# Designing a minibinder for a DUF2199 domain-containing protein

The target is a DUF2199 domain-containing protein from the Terrabacteria group.

Target sequence: MERAKKCELTSDQCVIRGEAFFVRGLIELPVLGHDEVFSWGVWVSLSERNFLRASEMWENPARESEPAYFGWLSTELFPYEPTTINLKTMVHTRAVGLRPTVELEPTDHPLAVEQRTGITMERVRQLAEAVLHAGA

Starting binder sequence: SKLEKLEKVKKKAAEILKKILSSDSDSDIDKEELEEIIEEFIEAFGFSERQAERIRNYIKNAKNKAGGNGLLYLLSIYSELKSFKYKLLLIEEK

Computed backbone of the complex, before any changes:
């Protein structure tokens, strides 16, 4: 039966019922006045074709040379409005051993703006407060 | 269950995050405390040996990139725990 296809969740990939395909990556936000970055860990939905290609290349040293994969952000980051779900992204898989980075389409969405312009440490504290309240 | 174990690890991370926020300082988190949370996450989720090595390597890279800023690092770990717990919930409902 076609619905007998498995669900899978690993450190880097997720498949739900053989119908939805996700890779894990980082949305990096520069921190103004610091050399460090803040990173949201997120899931990105890919087409089956792109997911299979990414999976094929996952352990291949040539992964660093892969072009970015188009996908849709599939993690809701509560501190942001409107929803972060289905924001358009490009996933950069980078070298084997690194978690991919996720680049948002450069729209007016607050998360996309923050990725481009950076955030302050004060904003990081506000995000942490928001995340803790949502966790209740 | 995995969900119950992950919830416990998430709560532990939340308590540390609350302490850092209430201190009004950019104080460093104890490296050993953070490593304990990471290993508890790995154990609670039940990652394979290969996956656990990947997670540890990701965390090593993240620690180097955070440059000792405990708030940045702990917030990203807490976010990681939440999002993995959510995906696990979706799968276990099946």
């Amino acid at each position: 039966m076609e619905r007998a296809k498995k669900c899978e969740l690993t450190s880097d990939q997720c498949v739900i019922r053989g119908e939805a395909f996700f890779v894990r990556g980082l949305i990096e936000l520069p921190v103004l006045g610091h050399d460090e970055v803040f990173s949201w860990g997120v899931w990105v939905s890919l087409s089956e074709r792109n997911f299979l290609r990414a999976s094929e290349m996952w352990e291949n040293p040539a992964r660093e040379s892969e072009p970015a994969y188009f996908g849709w952000l599939s993690t809701e980051l509560f501190p942001y409005e409107p929803t972060t779900i289905n924001l358009k992204t490009m996933v950069h898989t980078r070298a084997v051993g690194l978690r991919p980075t996720v680049e948002l389409e450069p729209t007016d969405h607050p998360l996309a703006v923050e990725q481009r312009t950076g955030i302050t440490m004060e904003r990081v504290r506000q995000l942490a407060e928001a995340v803790l309240h949502a966790g209740a | 269950s995995k969900l119950e174990k992950l919830e416990k690890v998430k709560k532990k991370a939340a308590e540390i995050l609350k302490k850092i926020l209430s201190s009004d300082s950019d104080s460093d988190i104890d490296k050993e405390e953070l490593e304990e949370i990471i290993e508890e996450f790995i154990e609670a989720f039940g990652f394979s040996e290969r996956q656990a090595e990947r997670i540890r390597n990701y965390i090593k890279n993240a620690k180097n990139k955070a440059g000792g800023n405990g708030l940045l690092y702990l917030l990203s770990i807490y976010s990681e725990l939440k999002s993995f717990k959510y995906k696990l919930l979706l799968i276990e409902e099946k």

All structures and binding effects here are computed rather than measured, so they may be mistaken.

## Design 1: L71Y

Is L71Y predicted to bind better than the starting design, worse, or the same?

Result: Much worse. In binder helix 4, Leu71 rests against the target's helical Val124 and Arg125. Tyrosine touches the same residues, while the binder's Gln51 loses a hydrogen bond to the backbone of target Ser11. The bulkier ring may fit poorly and shift the binder.

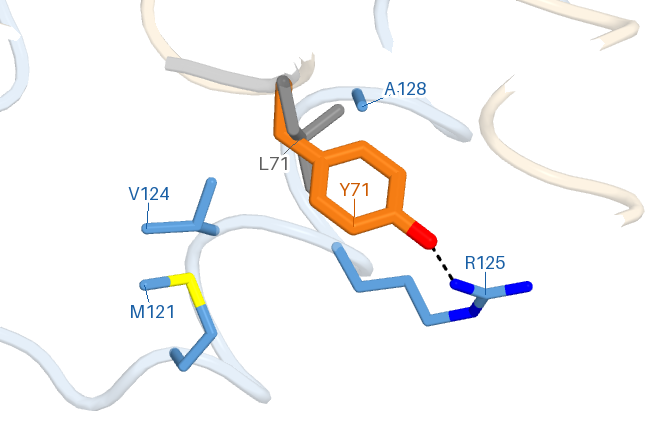
L71Y near target Met121, Val124, Arg125 and Ala128, with the old side chain gray, the new one orange and the target's residues blue. Dashes in these pictures mark polar contacts in a single prediction; only those that persist from model to model count as bonds in the text.

## Design 2: L71A/I91M

Going by the prediction, would you keep L71A/I91M or drop it?

Result: Drop it; predicted binding suffers. Ala71 gives up leucine's contacts with target Val124 and Arg125. Near the end of helix 4, Met91 retains isoleucine's contacts with target Cys7 and Leu9 and adds Glu8 and Ile16. The lost packing at 71 is a plausible cause, though the effects cannot be separated.

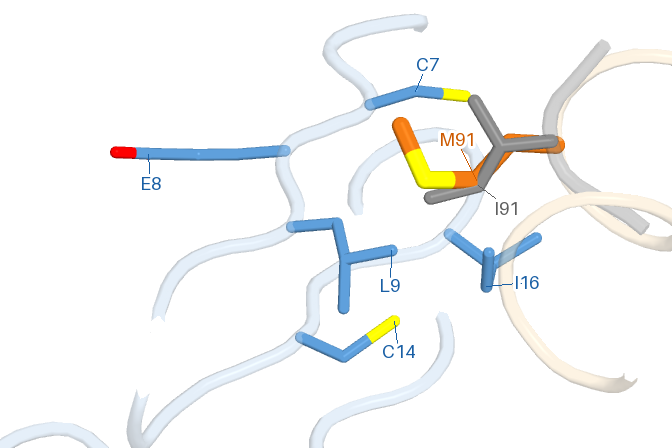
I91M beside target Cys7, Glu8, Leu9, Cys14 and Ile16.

## Design 3: L90E

Where does L90E stand in predicted binding relative to the starting design?

Result: Ahead, and it becomes the best design so far. Like leucine, Glu90 in helix 4 lies against Ile16 on a target strand. Nearby, the binder's Lys82 gains a hydrogen bond to the backbone of target Val131, and its Ile91 reaches target Cys14 and Ile16, although Lys87 leaves target Phe22. Glutamate forms no salt bridge with the target, so the benefit may come from how the helix settles.

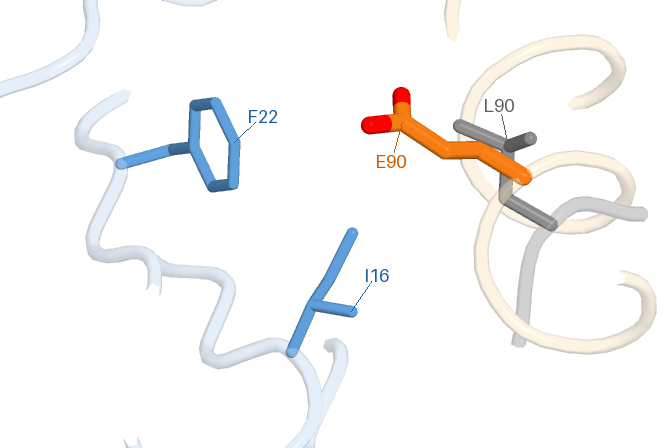
L90E beside target Ile16 and Phe22.

## Design 4: Y73H/I91F

Does the prediction say Y73H/I91F favours binding or disfavours it?

Result: It favours it, so both replacements join L90E in the best design so far. Tyr73 in helix 4 has no lasting target contact, whereas histidine hydrogen-bonds to the target's loop residue Glu36. Phe91 trades isoleucine's contacts with target Cys14 and Ile16 for Glu8, retaining Cys7 and Leu9. The binder's Phe45 and Phe47 also reach target Arg24. The new hydrogen bond, the broad ring or both could be responsible.

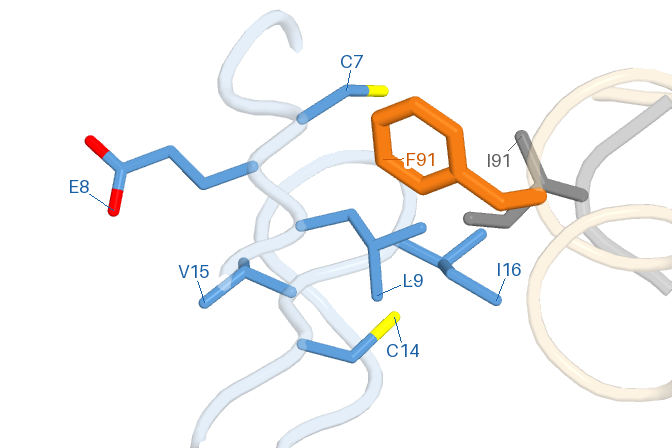
I91F near target Cys7, Glu8, Leu9, Cys14 and Ile16.

## Design 5: K87M

Is K87M expected to bind better than the best design so far, worse, or the same?

Result: Worse. Lys87 in helix 4 lies against the target's strand residues Cys14, Phe22 and Trp43. Methionine keeps these and adds Leu9, so lost packing at this position does not explain the decline. Lysine may suit the site because it pairs a hydrocarbon stem with a charged tip, which can favour nearby aromatic rings.

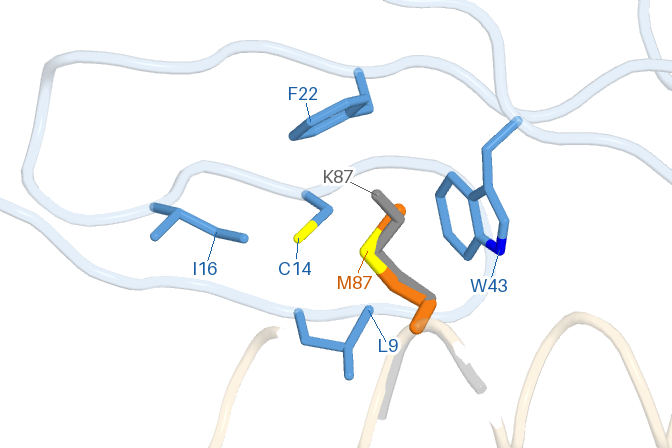
K87M among target Leu9, Cys14, Phe22 and Trp43.

## Design 6: A62K/E80Q

On predicted binding, would you keep A62K/E80Q or drop it?

Result: Drop it; predicted binding falls sharply. Ala62 in helix 3 only grazes target Glu36, but Glu80 in helix 4 forms salt bridges with target Arg24 and Arg99. The variant cannot be placed reliably on the target, so its contacts are unknown. Removing the negative charge is a likely cause, though the longer Lys62 could contribute.

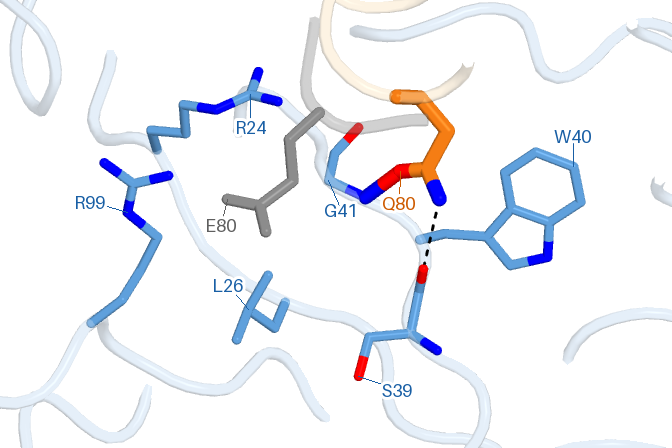
E80Q near target Arg24, Leu26 and Arg99.

## Design 7: E80Q

Where does the prediction put E80Q alone, relative to the best design so far?

Result: Far behind. Gln80 still touches target Leu26 and makes a backbone hydrogen bond with target Arg24, but the salt bridges to Arg24 and Arg99 are gone. Glutamine is nearly the same shape as glutamate, which points to charge as what this arginine-rich site needs.

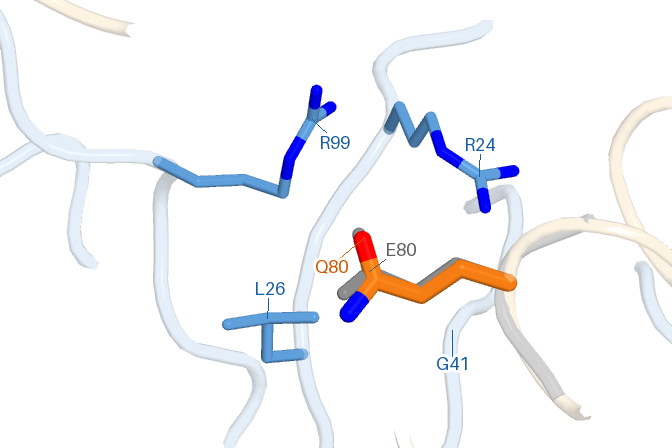
E80Q beside target Arg24, Leu26, Gly41 and Arg99.

## Design 8: S25P/N69E

Is S25P/N69E predicted to favour binding or disfavour it?

Result: Neither, it seems, and the pair is not carried forward. Both positions lie in binder loops. Ser25 only brushes target Arg125, and proline makes no lasting contact. Asn69 skims target His34, Glu36 and Met121, while Glu69 sits against Glu36, bringing like charges together. These peripheral positions may matter little, or their effects may cancel.

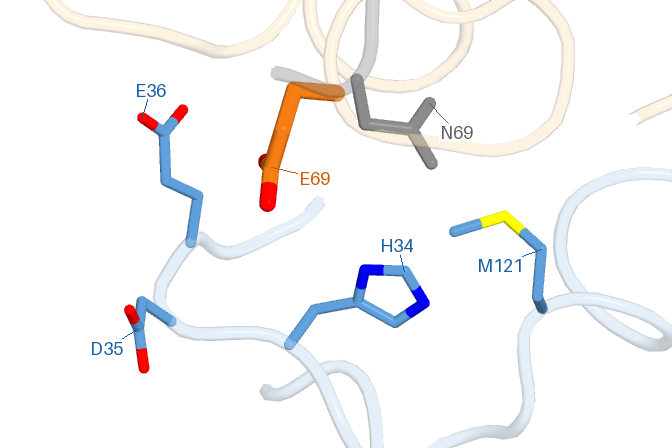
N69E near target His34, Asp35, Glu36 and Met121.

## Design 9: E80Q/K82L

Does E80Q/K82L come out better than the best design so far in predicted binding, worse, or the same?

Result: Worse. Gln80 again loses the salt bridges, and now has only glancing contact with target Arg24 and Arg99. Further along helix 4, both Lys82 and its leucine replacement merely brush target Val131. The decline is smaller than with E80Q alone, but the contacts at 82 do not show why.

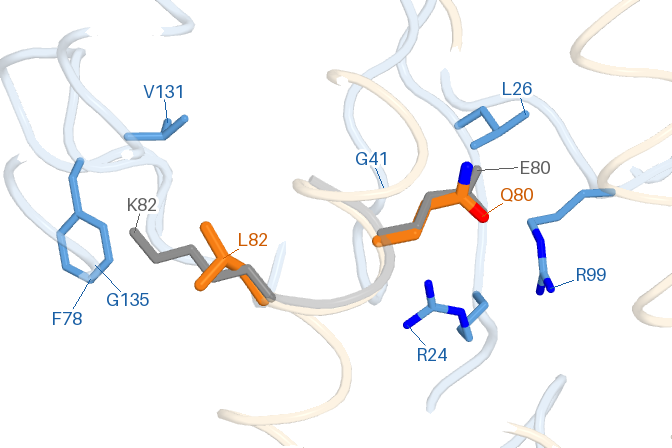
E80Q/K82L with target Arg24, Arg99, Phe78 and Val131.

## Design 10: Q51E/A62K

Judging by computed binding, would you keep Q51E/A62K or drop it?

Result: Drop it; predicted binding weakens. Gln51 in helix 3 hydrogen-bonds to target Asp12 and touches Gly97. Glutamate instead bonds to target Ser11, while Lys62 loses alanine's faint contact with target Glu36. An acid may be unwelcome near Asp12, but neither replacement is tested alone.

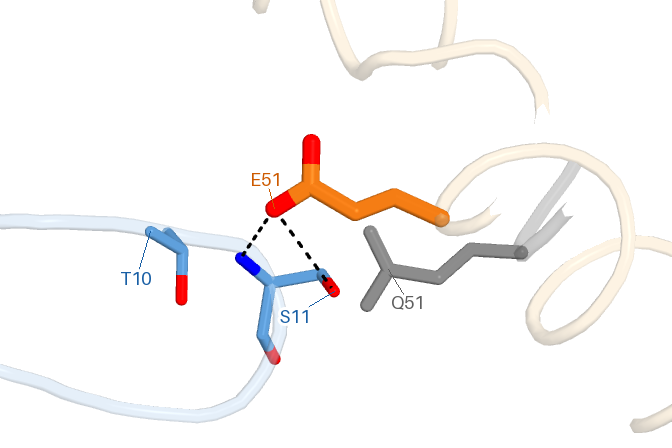
Q51E near target Thr10 and Ser11, with the old binder laid onto the new pose.

## Design 11: S79T

Where does S79T rank against the best design so far in modelled binding?

Result: Far behind. Ser79 in helix 4 sits against Trp40 on a target strand and hydrogen-bonds to the backbone of the adjacent Gly41. Threonine keeps the Trp40 contact but loses the bond. Where helix and strand come this close, an extra methyl group probably keeps the hydroxyl from lining up.

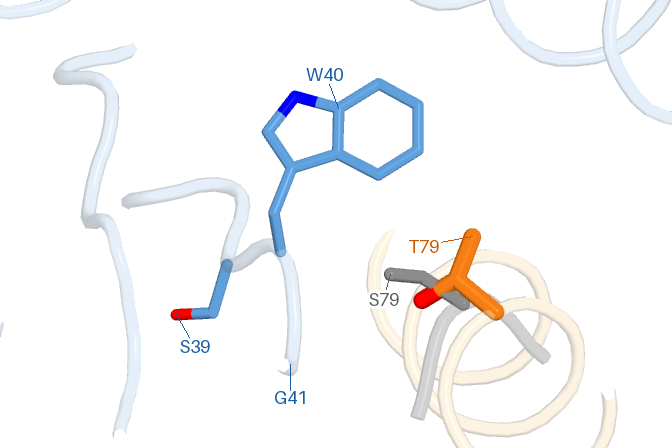
S79T beside target Ser39, Trp40 and Gly41.

## Design 12: F41I

In the model, does F41I favour binding or disfavour it?

Result: It strongly disfavours it. The binder's Phe41, in helix 2, only grazes target Arg99, and isoleucine has no lasting target contact, so direct contacts explain little. The ring may support the binder's own fold. Nearby binder residues Phe45 and Phe47 lose target Arg24, though such shifts recur in many designs.

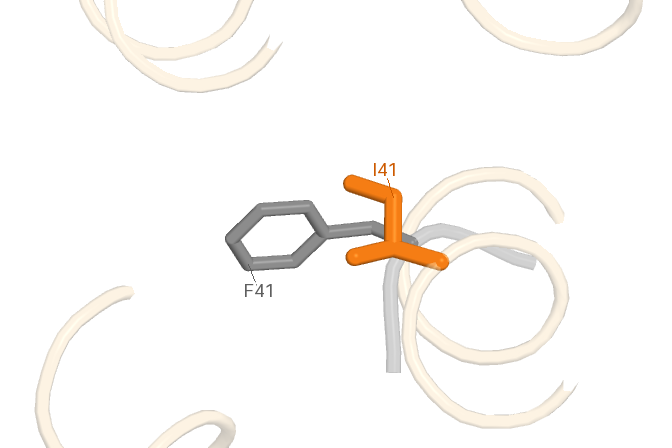
F41I with the old binder laid onto the new pose and no target residue close enough to be drawn.

## Design 13: L72K/S83A

Would you expect L72K/S83A to bind better than the best design so far, worse, or the same?

Result: Worse, by the prediction. Leu72 in helix 4 nestles against target Val31, Glu36, Met121 and Val124. Lysine keeps only Val31 of these, moving toward Val37 and Phe38. Ala83, in the same helix, loses serine's hydrogen bonds with target Gly41 and Trp43. Either a charge in a largely hydrophobic patch or the missing bonds could account for the decline.

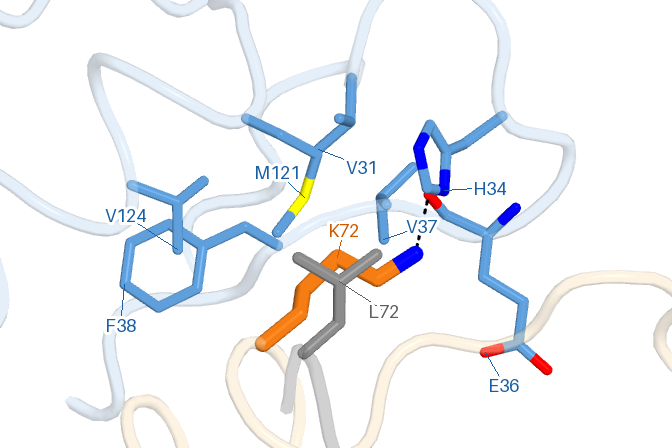
L72K among target Val31, Glu36, Val37, Phe38, Met121 and Val124.

## Design 14: A14L/F91Y

With the prediction as your guide, would you keep A14L/F91Y or drop it?

Result: Either way; predicted binding hardly shifts, and the best design so far stays. In helix 1, Ala14 just brushes target Leu132, while leucine reaches Gly135. Tyr91 keeps phenylalanine's contacts with target Cys7, Glu8 and Leu9 and adds a hydrogen bond to the Glu8 backbone. That bond may simply replace one to water, as often happens at an interface's edge.

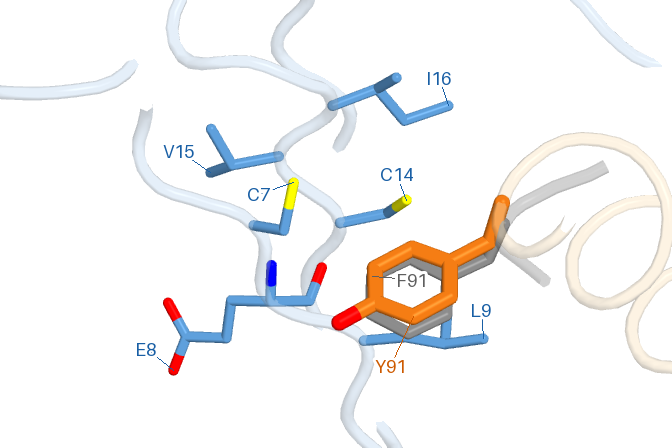
F91Y beside target Cys7, Glu8 and Leu9.

## Design 15: E80R/K87N

Where does E80R/K87N fall in predicted binding relative to the best design so far?

Result: Far behind, with no dependable bound arrangement. Arg80 puts a positive charge where glutamate pairs with target Arg24 and Arg99. Asn87 lacks the long stem that lysine lays against target Cys14, Phe22 and Trp43. Repulsion at 80 would fit the E80Q results, but both replacements may contribute.

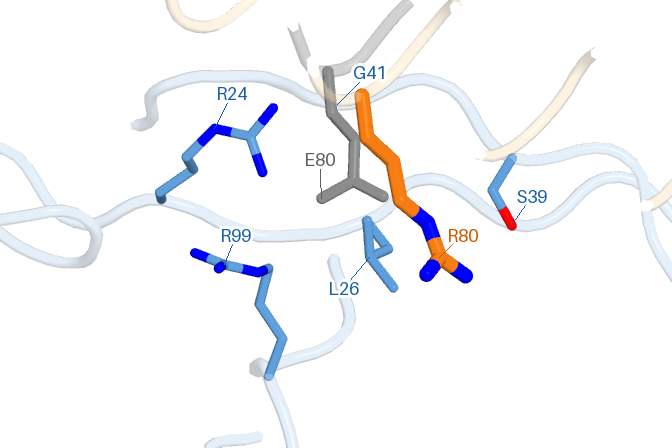
E80R near target Arg24, Leu26 and Arg99.

## Design 16: F84Q

Is F84Q computed to favour binding or disfavour it?

Result: It disfavours it heavily. Phe84 in helix 4 spans the target's Leu9, Thr10 and Ser11 loop and its strand residue Trp43. Glutamine loses all of these and touches target Arg24 instead. A flexible, polar side chain apparently cannot fill the space as the ring does.

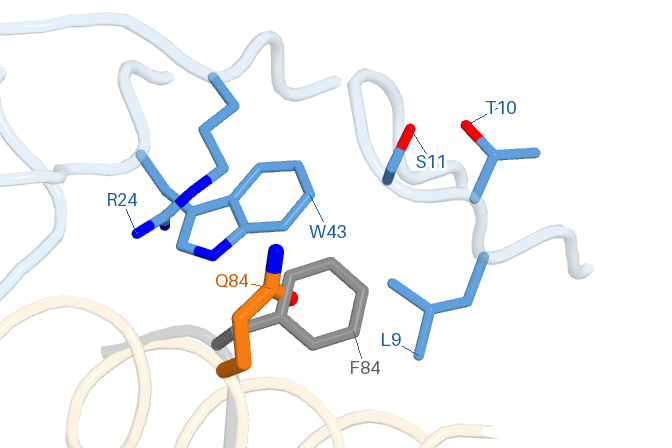
F84Q among target Leu9, Thr10, Ser11, Arg24 and Trp43.

## Design 17: Y78D/F91I

Is predicted binding for Y78D/F91I better than for the best design so far, worse, or the same?

Result: Much worse, and the model finds no reliable placement. Tyr78 in helix 4 covers the target's helical Val131 and Leu132, a greasy surface ill suited to a short, charged aspartate. F91I removes the ring beside target Cys7, Glu8 and Leu9. Earlier designs dock with Ile91, so suspicion falls more on Asp78, though it is not tested alone.

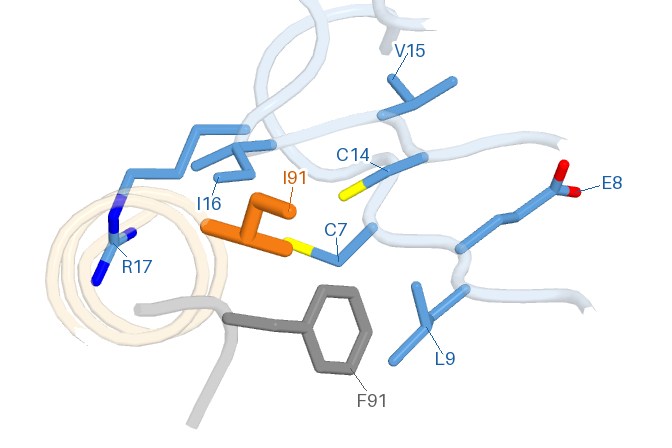
F91I near target Cys7, Glu8, Leu9 and Ile16, with the variant laid onto the earlier design's pose.

## The best design overall

Design 4, carrying Y73H/L90E/I91F, is the best. It is predicted to bind far better than the start, with a confidently modelled interface.

Final binder sequence: SKLEKLEKVKKKAAEILKKILSSDSDSDIDKEELEEIIEEFIEAFGFSERQAERIRNYIKNAKNKAGGNGLLHLLSIYSELKSFKYKLLEFEEK

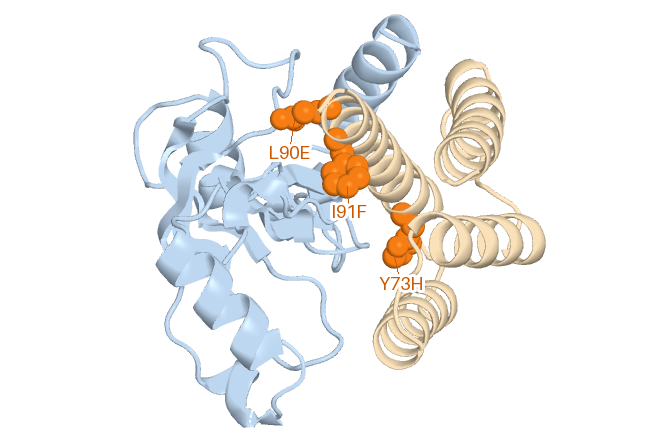
The whole final complex, with the target pale blue, the binder pale orange and the side chains that differ from the start as orange spheres.

## What this target wants from a binder

The predictions favour an interface carried mainly by binder helix 4. Single replacements make the clearest case for negatively charged Glu80 facing target Arg24 and Arg99, small Ser79 bonding to the target's Gly41 backbone, and aromatic Phe84 between target Leu9 and Trp43. They also favour leucine over tyrosine at 71, lysine over methionine at 87, glutamate over leucine at 90, and keeping Phe41 in helix 2.

Paired replacements give less certain support to hydrophobic Leu72 and Tyr78 against the target's helix, hydrogen bonding from Gln51, His73 and Ser83, and an aromatic ring at 91.

The predictions argue against neutralising or reversing the charge at 80, adding bulk at 71 or 79, and putting polar or charged side chains on the hydrophobic contacts at 72, 78 and 84. Extra contacts alone do not ensure better predicted binding.